# Mutations in a minibinder against a bacterial GAF sensor protein

The target is a GAF sensor protein from bacteria.

Target sequence: MAEDLYIDNGSKEEKYRALLPQIKSLVSGEDDLIANLANVSAALKETFRFFWVGFYLAKGDELVLGPFQGPIACTRIRKGRGVCGTAWERKETLVVPDVDAFPGHIACSSLSRSEIVVPLKREDTVWGVLDIDSERTDSFDETDARFLEEIGFLL

Starting binder sequence: GKPDSEKTVEELAREFLEKLKKKQLKFPKYYFWWFLFYLESKGKSYSDEEEVFRIFKEVAEELRNQ

In silico complex, binder last:
Amino acid sequence: MAEDLYIDNGSKEEKYRALLPQIKSLVSGEDDLIANLANVSAALKETFRFFWVGFYLAKGDELVLGPFQGPIACTRIRKGRGVCGTAWERKETLVVPDVDAFPGHIACSSLSRSEIVVPLKREDTVWGVLDIDSERTDSFDETDARFLEEIGFLL
Amino acid sequence: GKPDSEKTVEELAREFLEKLKKKQLKFPKYYFWWFLFYLESKGKSYSDEEEVFRIFKEVAEELRNQ
């Protein structure tokens, strides 16, 4: 059995601060990428109860669905398309307070209202993205972005 | 007022950033994608995205300190 995840009962920042060292320990003890992506998805879901949290992996000119927690999702997203494809192309974290304001948004779930996408980099190459959706607008901010970037750096 | 096509990148950045929350102005890089789409919607072209980002950050800092 894996050890139970400790979840701080405080602010979003306190939850991330408690979570980050636990993720570091989990990924340090496991060499397999898919296993780590699965556990990180589960840890984020358990800590924050995100509507959807998961990974897409770059293969050629597409992002292909990797490990995730939440409802069924799009399996392939082209580079430059939607929030995920744009984050990949630009190599930048995108905080999207309202998906209806994003031109060309790909609605993998009609219930998604806000989104954050963090590109996963090795050197100057993006190998995937971490994607998180909420049923409410304006659910993500710079605190999410900074901590999720740190988590992505561990992968 | 002034037609959108005659506004500078700085003027458009100010109009855009005045609609954001103060906390968003602390880390404008996460919302630069939105400003770029805003420029496109206004028909504004630019040749140097790095300069556009510099202007965007400067205006964000100015508004944050008001």

Every statement about binding rests on a predicted score for the interface, and the structures too are computed rather than measured.

## Round 1: Y30→Q

The mutation Y30→Q, in helix 2 of the binder, makes predicted binding much weaker. The tyrosine lies against target T93, V95, E142, A145 and E149, hydrogen-bonds to E149, and shares a backbone hydrogen bond with V95. With glutamine, the binder cannot be placed reliably. Glutamine can form hydrogen bonds but has no ring, which suggests that the broad aromatic surface matters.

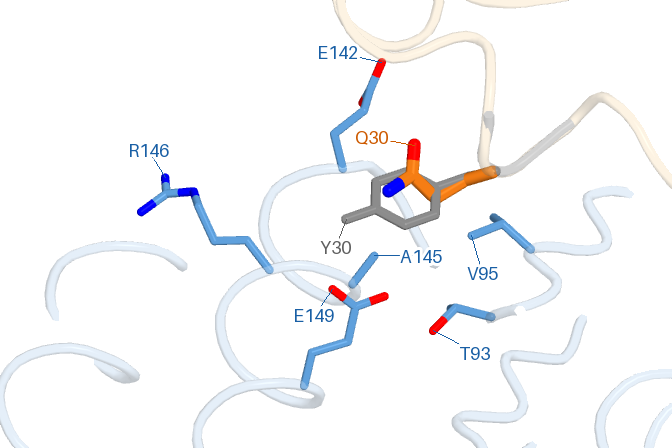
Binder Y30→Q beside target T93, V95, E142 and E149, with the old side chain gray, the new one orange and target residues blue. Only one of the repeated predictions is pictured each time, with dashes for its possible hydrogen bonds; the text counts only contacts that most of the models share.

## Round 2: E49→A

With E49→A in helix 3, the binder ranks lower than the running best, still the starting design. The glutamate forms a salt bridge with target R90 while sitting near the like-charged target E92. Alanine makes no lasting contact, so the bridge appears to be worth more than any relief from repulsion.

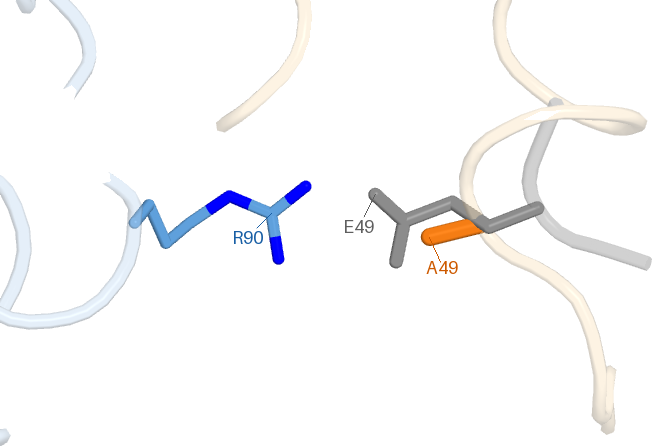
Binder E49→A beside target R90.

## Round 3: W33→F

W33→F, in helix 2, is expected to reduce affinity greatly. The binder's tryptophan rests on target L94, V95, V96 and F102 and hydrogen-bonds to the V95 backbone. Phenylalanine yields no dependable model of the complex. It is smaller and lacks the indole NH, and either difference could be responsible.

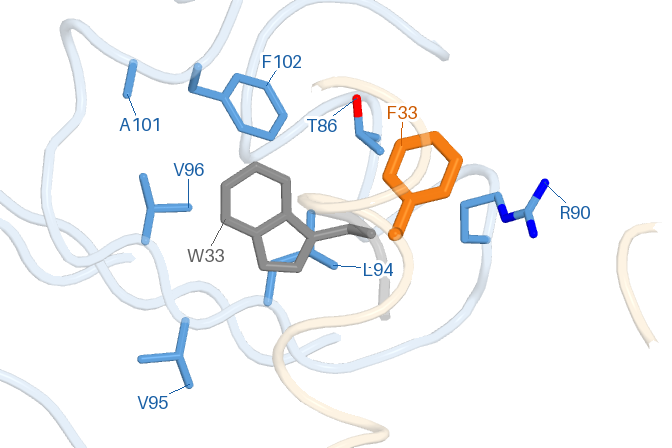
Binder W33→F among target residues including L94, V95, V96 and F102.

## Round 4: F27→L

The modelled interaction gets weaker with F27→L, in the loop preceding binder helix 2. Both side chains touch target E142 and R146. The leucine variant even adds a backbone hydrogen bond to E142, and binder W34 reaches target D98. These gains do not explain the decline, although a flat ring may cover the long E142 and R146 side chains better.

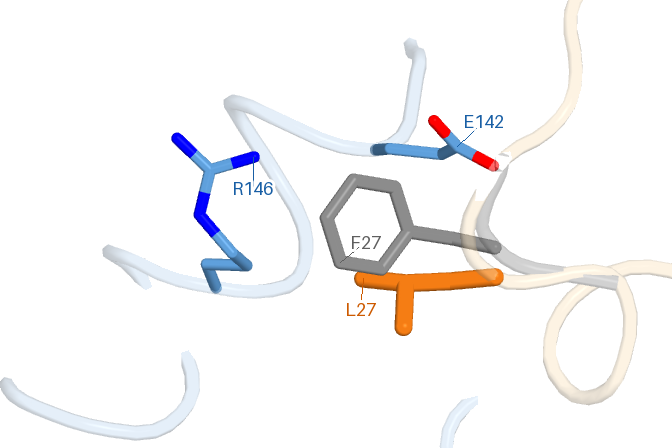
Binder F27→L with target E142 and R146.

## Round 5: Y30→F

The Y30→F binder is inferior to the running best by the score. Phenylalanine retains the tyrosine's packing partners and the backbone hydrogen bond with target V95, and also touches target R146, but the hydrogen bond to target E149 is gone. The ring thus seems sufficient to seat the binder, with the hydroxyl adding a useful polar contact.

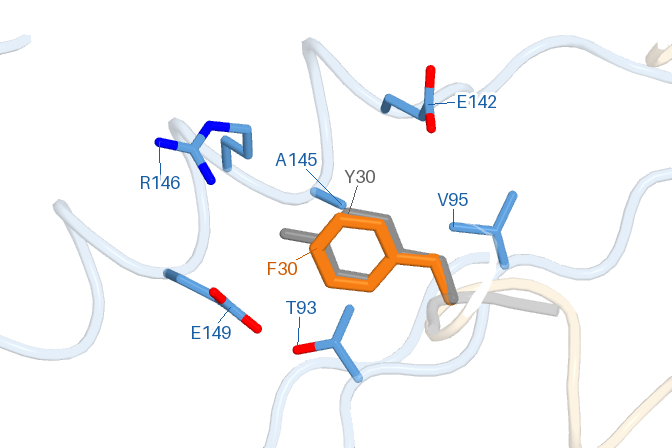
Binder Y30→F with target T93, V95, E142, A145, R146 and E149.

## Round 6: L36→F

L36→F, in helix 2, ranks far lower. The binder's leucine only grazes target R90, and phenylalanine finds no consistent partner. Elsewhere, binder Q24 gains a hydrogen bond to target D138, binder W33 meets target E92, and binder W34 hydrogen-bonds to the target A101 backbone, while binder F27 leaves target R146. The larger ring may disturb how the helix sits, but the contacts do not account for so large a drop.

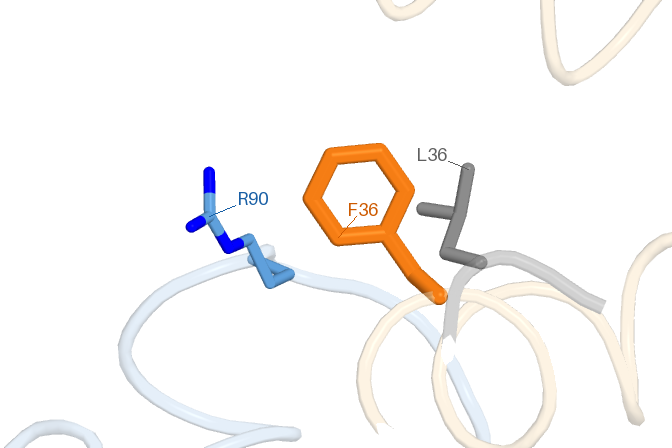
Binder L36→F near target R90.

## Round 7: Y30→N

Predicted binding is much weaker after Y30→N, and the binder's position on the target becomes uncertain. Asparagine is short and polar, and probably cannot span the surface that tyrosine covers between target V95 and the helix bearing A145 and E149.

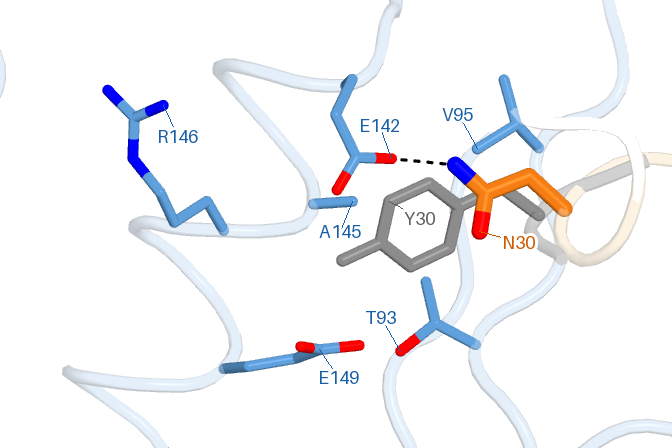
Binder Y30→N facing target residues including V95, A145 and E149.

## Round 8: Y30→K

Y30→K is expected to reduce affinity sharply. Lysine could in principle pair with target E142 or E149, both neighbours of the tyrosine, yet no trustworthy bound arrangement emerges. A complementary charge on a flexible chain seems a poor substitute for the ring's packing.

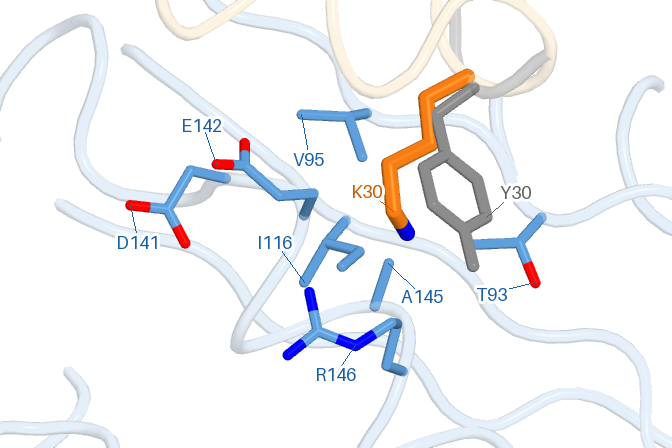
Binder Y30→K, with the variant laid onto the earlier design's pose, near target T93, V95, D141 and E142.

## Round 9: K23→Y

The loop mutation K23→Y ranks lower than the running best. The binder's lysine forms a salt bridge with target D141 and leans on E142. Tyrosine instead lies against target P97, D98 and D138 and hydrogen-bonds to D98, while binder F27 loses target R146. The new contacts may draw the loop into a less favorable position.

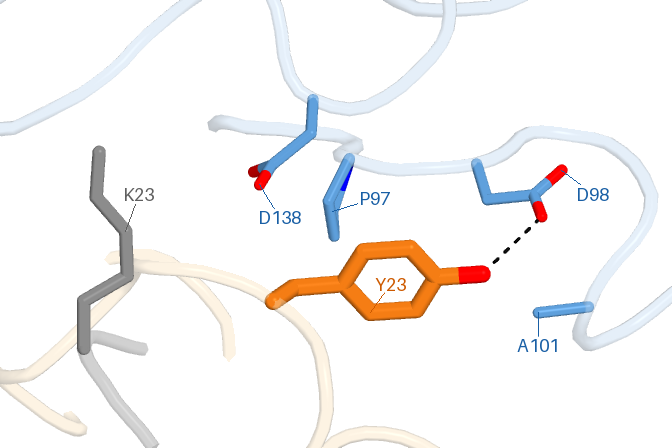
Binder K23→Y, with the old binder laid onto the new pose, near target P97, D98, A101 and D138.

## Round 10: K21→S

K21→S, in the same loop, leaves predicted binding essentially unchanged and is not carried forward. Serine gives up the lysine's salt bridge with target D138 without finding another partner, and binder F27 again loses target R146. Neither contact appears essential, and an exposed salt bridge often contributes little because water competes for both charges.

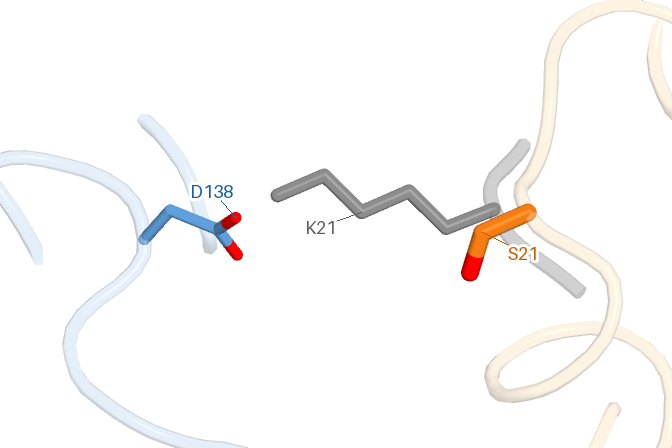
Binder K21→S beside target D138.

## Round 11: W33→M

With W33→M, the modelled interaction gets far weaker. The tryptophan's contacts along target L94, V95 and V96 give way to a poorly defined complex. Methionine, like phenylalanine, is hydrophobic but offers neither the breadth of the indole nor its hydrogen bond donor, so hydrophobicity alone seems insufficient.

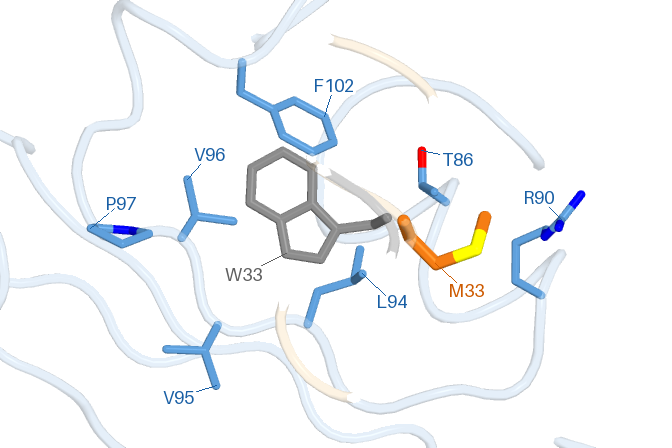
Binder W33→M among target residues including L94, V95, V96 and F102.

## Round 12: Y30→R

By the score, Y30→R is greatly inferior. Arginine has a flat, charged end that might suit target E142 or E149, but the prediction settles on no reliable placement. As with lysine, the likely shortfall is the missing aromatic surface against target T93, V95 and A145.

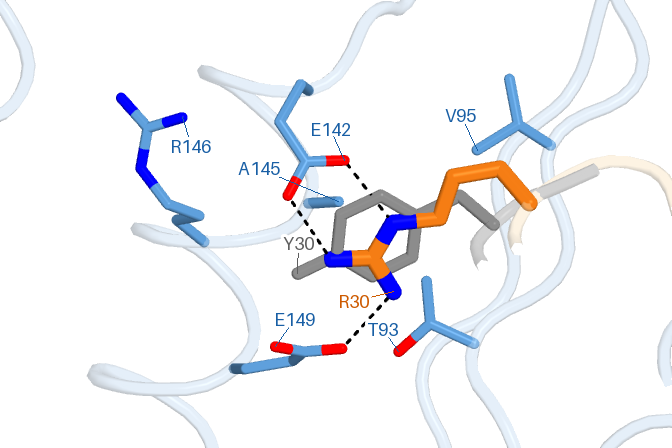
Binder Y30→R with target T93, V95, E142, A145, R146 and E149.

## Round 13: K23→P

K23→P is expected to enhance affinity, and this variant becomes the running best. The lysine's salt bridge with target D141 and its contact with E142 both disappear, and proline has no persistent target partner, so its contacts do not explain the gain. Proline restricts the backbone and may hold the binder's loop in a shape suited to binding, which neither lysine nor tyrosine would enforce.

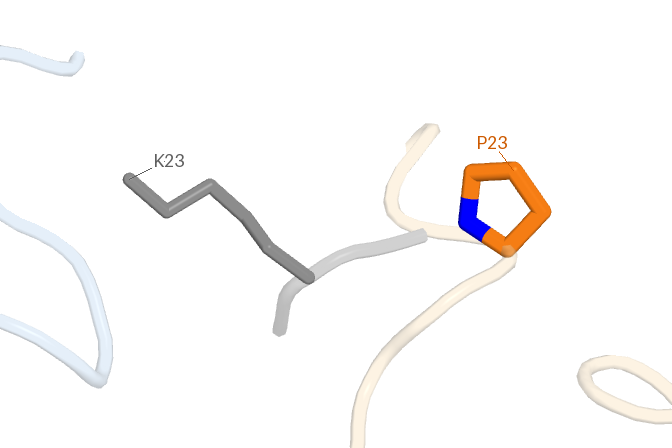
Binder K23→P, with the old binder laid onto the new pose and no target residue close enough to be drawn.

## Round 14: E49→D

Added to the P23 design, E49→D makes predicted binding much weaker. Glutamate bridges to target R90, whereas the aspartate variant has no well-defined bound position. The shorter side chain may fail to reach R90 while keeping a negative charge near target E92. That would fit the milder loss with uncharged alanine, though it remains an inference.

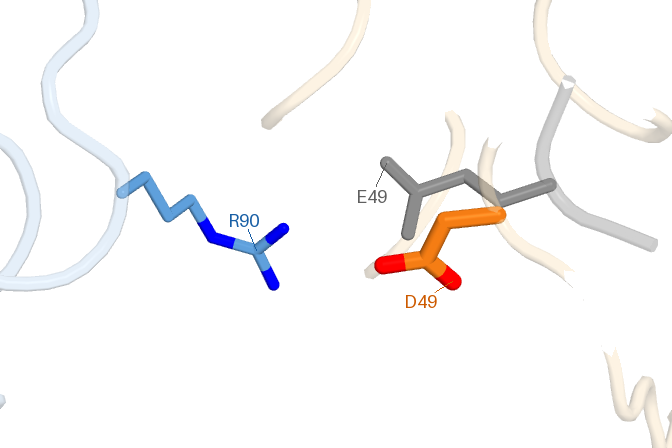
Binder E49→D beside target R90.

## Round 15: Y30→L

Y30→L ranks far lower than the running best. In that design the tyrosine keeps its original contacts and also touches target R146, but with leucine the binder is not convincingly docked. Since phenylalanine preserves the docking and leucine does not, this site appears to call for a flat ring as well as nonpolar character.

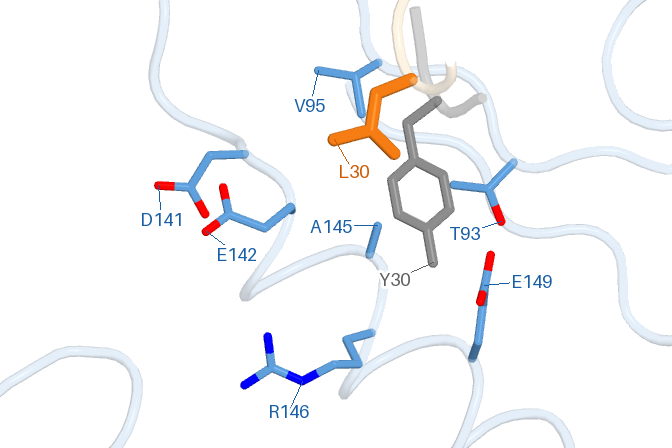
Binder Y30→L among target residues including T93, V95, A145 and E149.

## Round 16: E49→L

E49→L is expected to reduce affinity. Leucine loses the salt bridge with target R90 and makes no stable contact in its place. The result resembles that for alanine, suggesting that nonpolar bulk cannot stand in for a carboxylate that reaches the arginine.

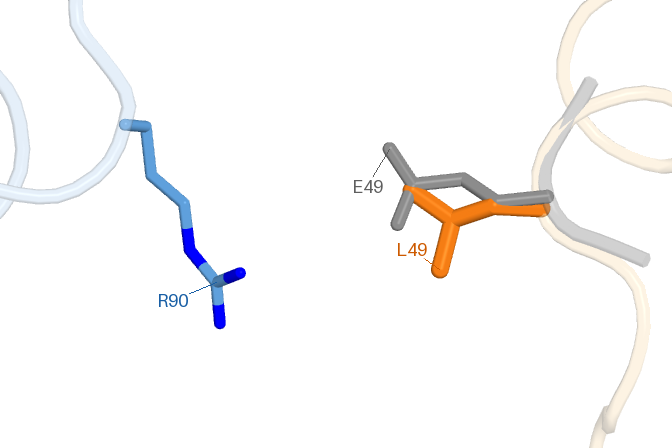
Binder E49→L beside target R90.

## Round 17: F37→V

The modelled interaction gets stronger with F37→V, in helix 2, which joins K23→P in the running best. Before the mutation, the phenylalanine touches target P103; valine rests on target F102 instead. Binder L20 gains contact with target P97, and binder Y38 with target F102. Meanwhile, binder W33 leaves target F102, binder W34 leaves target A101, and binder E49 is no longer close to target E92. The smaller side chain may let the binder settle more favorably, although no single one of these shifts can be credited.

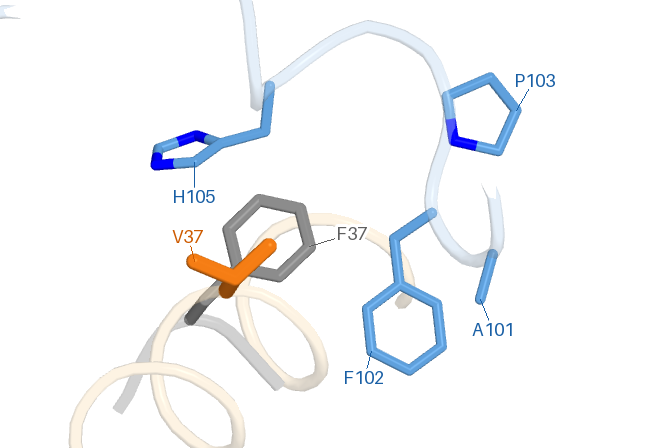
Binder F37→V with target A101, F102, P103 and H105.

## Round 18: W34→R

W34→R, in helix 2, is far inferior to the running best by the score. The binder's tryptophan lies across target V96, P97, V99 and F102, and with arginine the complex cannot be modelled with confidence. This patch is nonpolar, so a charged group would probably have to shed water there without gaining a partner.

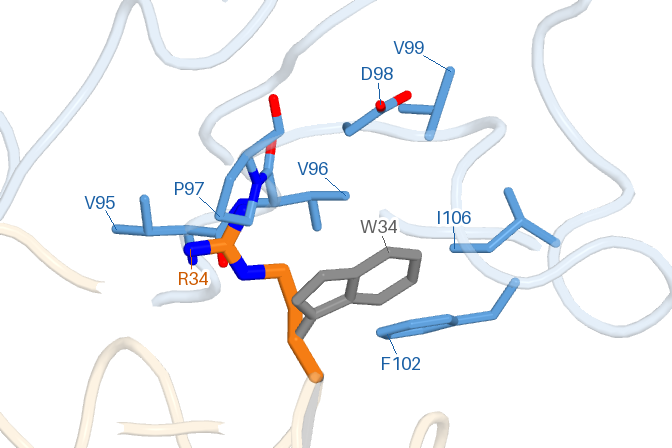
Binder W34→R, with the variant laid onto the earlier design's pose, near target V96, P97, V99 and F102.

## The final design: K23→P + F37→V

The best design overall carries K23→P + F37→V. It ranks far higher than the starting design, and its interface is predicted with confidence.

Final binder sequence: GKPDSEKTVEELAREFLEKLKKPQLKFPKYYFWWFLVYLESKGKSYSDEEEVFRIFKEVAEELRNQ

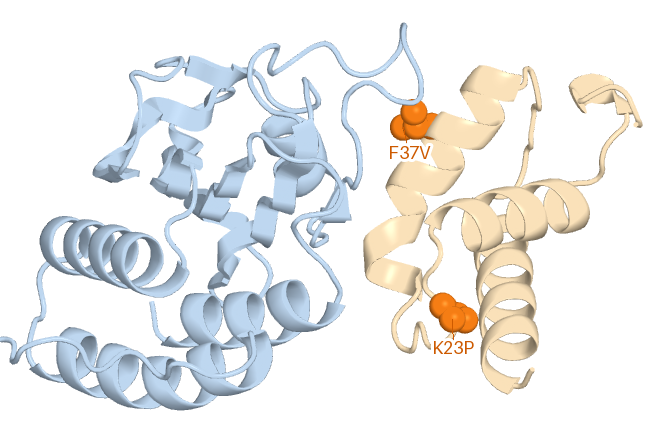
The whole final complex, with the target pale blue, the binder pale orange and the side chains changed by K23→P + F37→V as orange spheres.

## What the target wants from a binder

The predictions favor a helix that lays large aromatic side chains along the target strand from L94 to V96 and the loop that follows it. Binder position 30 does best with tyrosine, whose ring fits between that strand and a target helix and whose hydroxyl can bond to target E149. Phenylalanine is a step down, and the polar, basic and aliphatic replacements tried are far poorer. Binder position 33 favors tryptophan, which in the final model covers target V83, T86, R90, L94 and V96 without its initial hydrogen bond, hinting that its size matters most. Binder W34 suits the nonpolar patch around target P97 and F102, although only arginine is tested against it.

Around this core, the predictions favor glutamate at binder position 49, long enough to pair with target R90, and phenylalanine over leucine at position 27, against target E142 and R146. They also prefer a compact valine at binder position 37, beside target F102, and proline at loop position 23. The salt bridges from binder K21 and K23 appear dispensable.

The changes to avoid, by these predictions, are replacing the core aromatics, shortening or neutralizing binder E49, and enlarging binder L36 to phenylalanine. New contacts are not a dependable guide on their own: at binder position 23, tyrosine touches the target and ranks lower, while proline stays clear of it and ranks higher.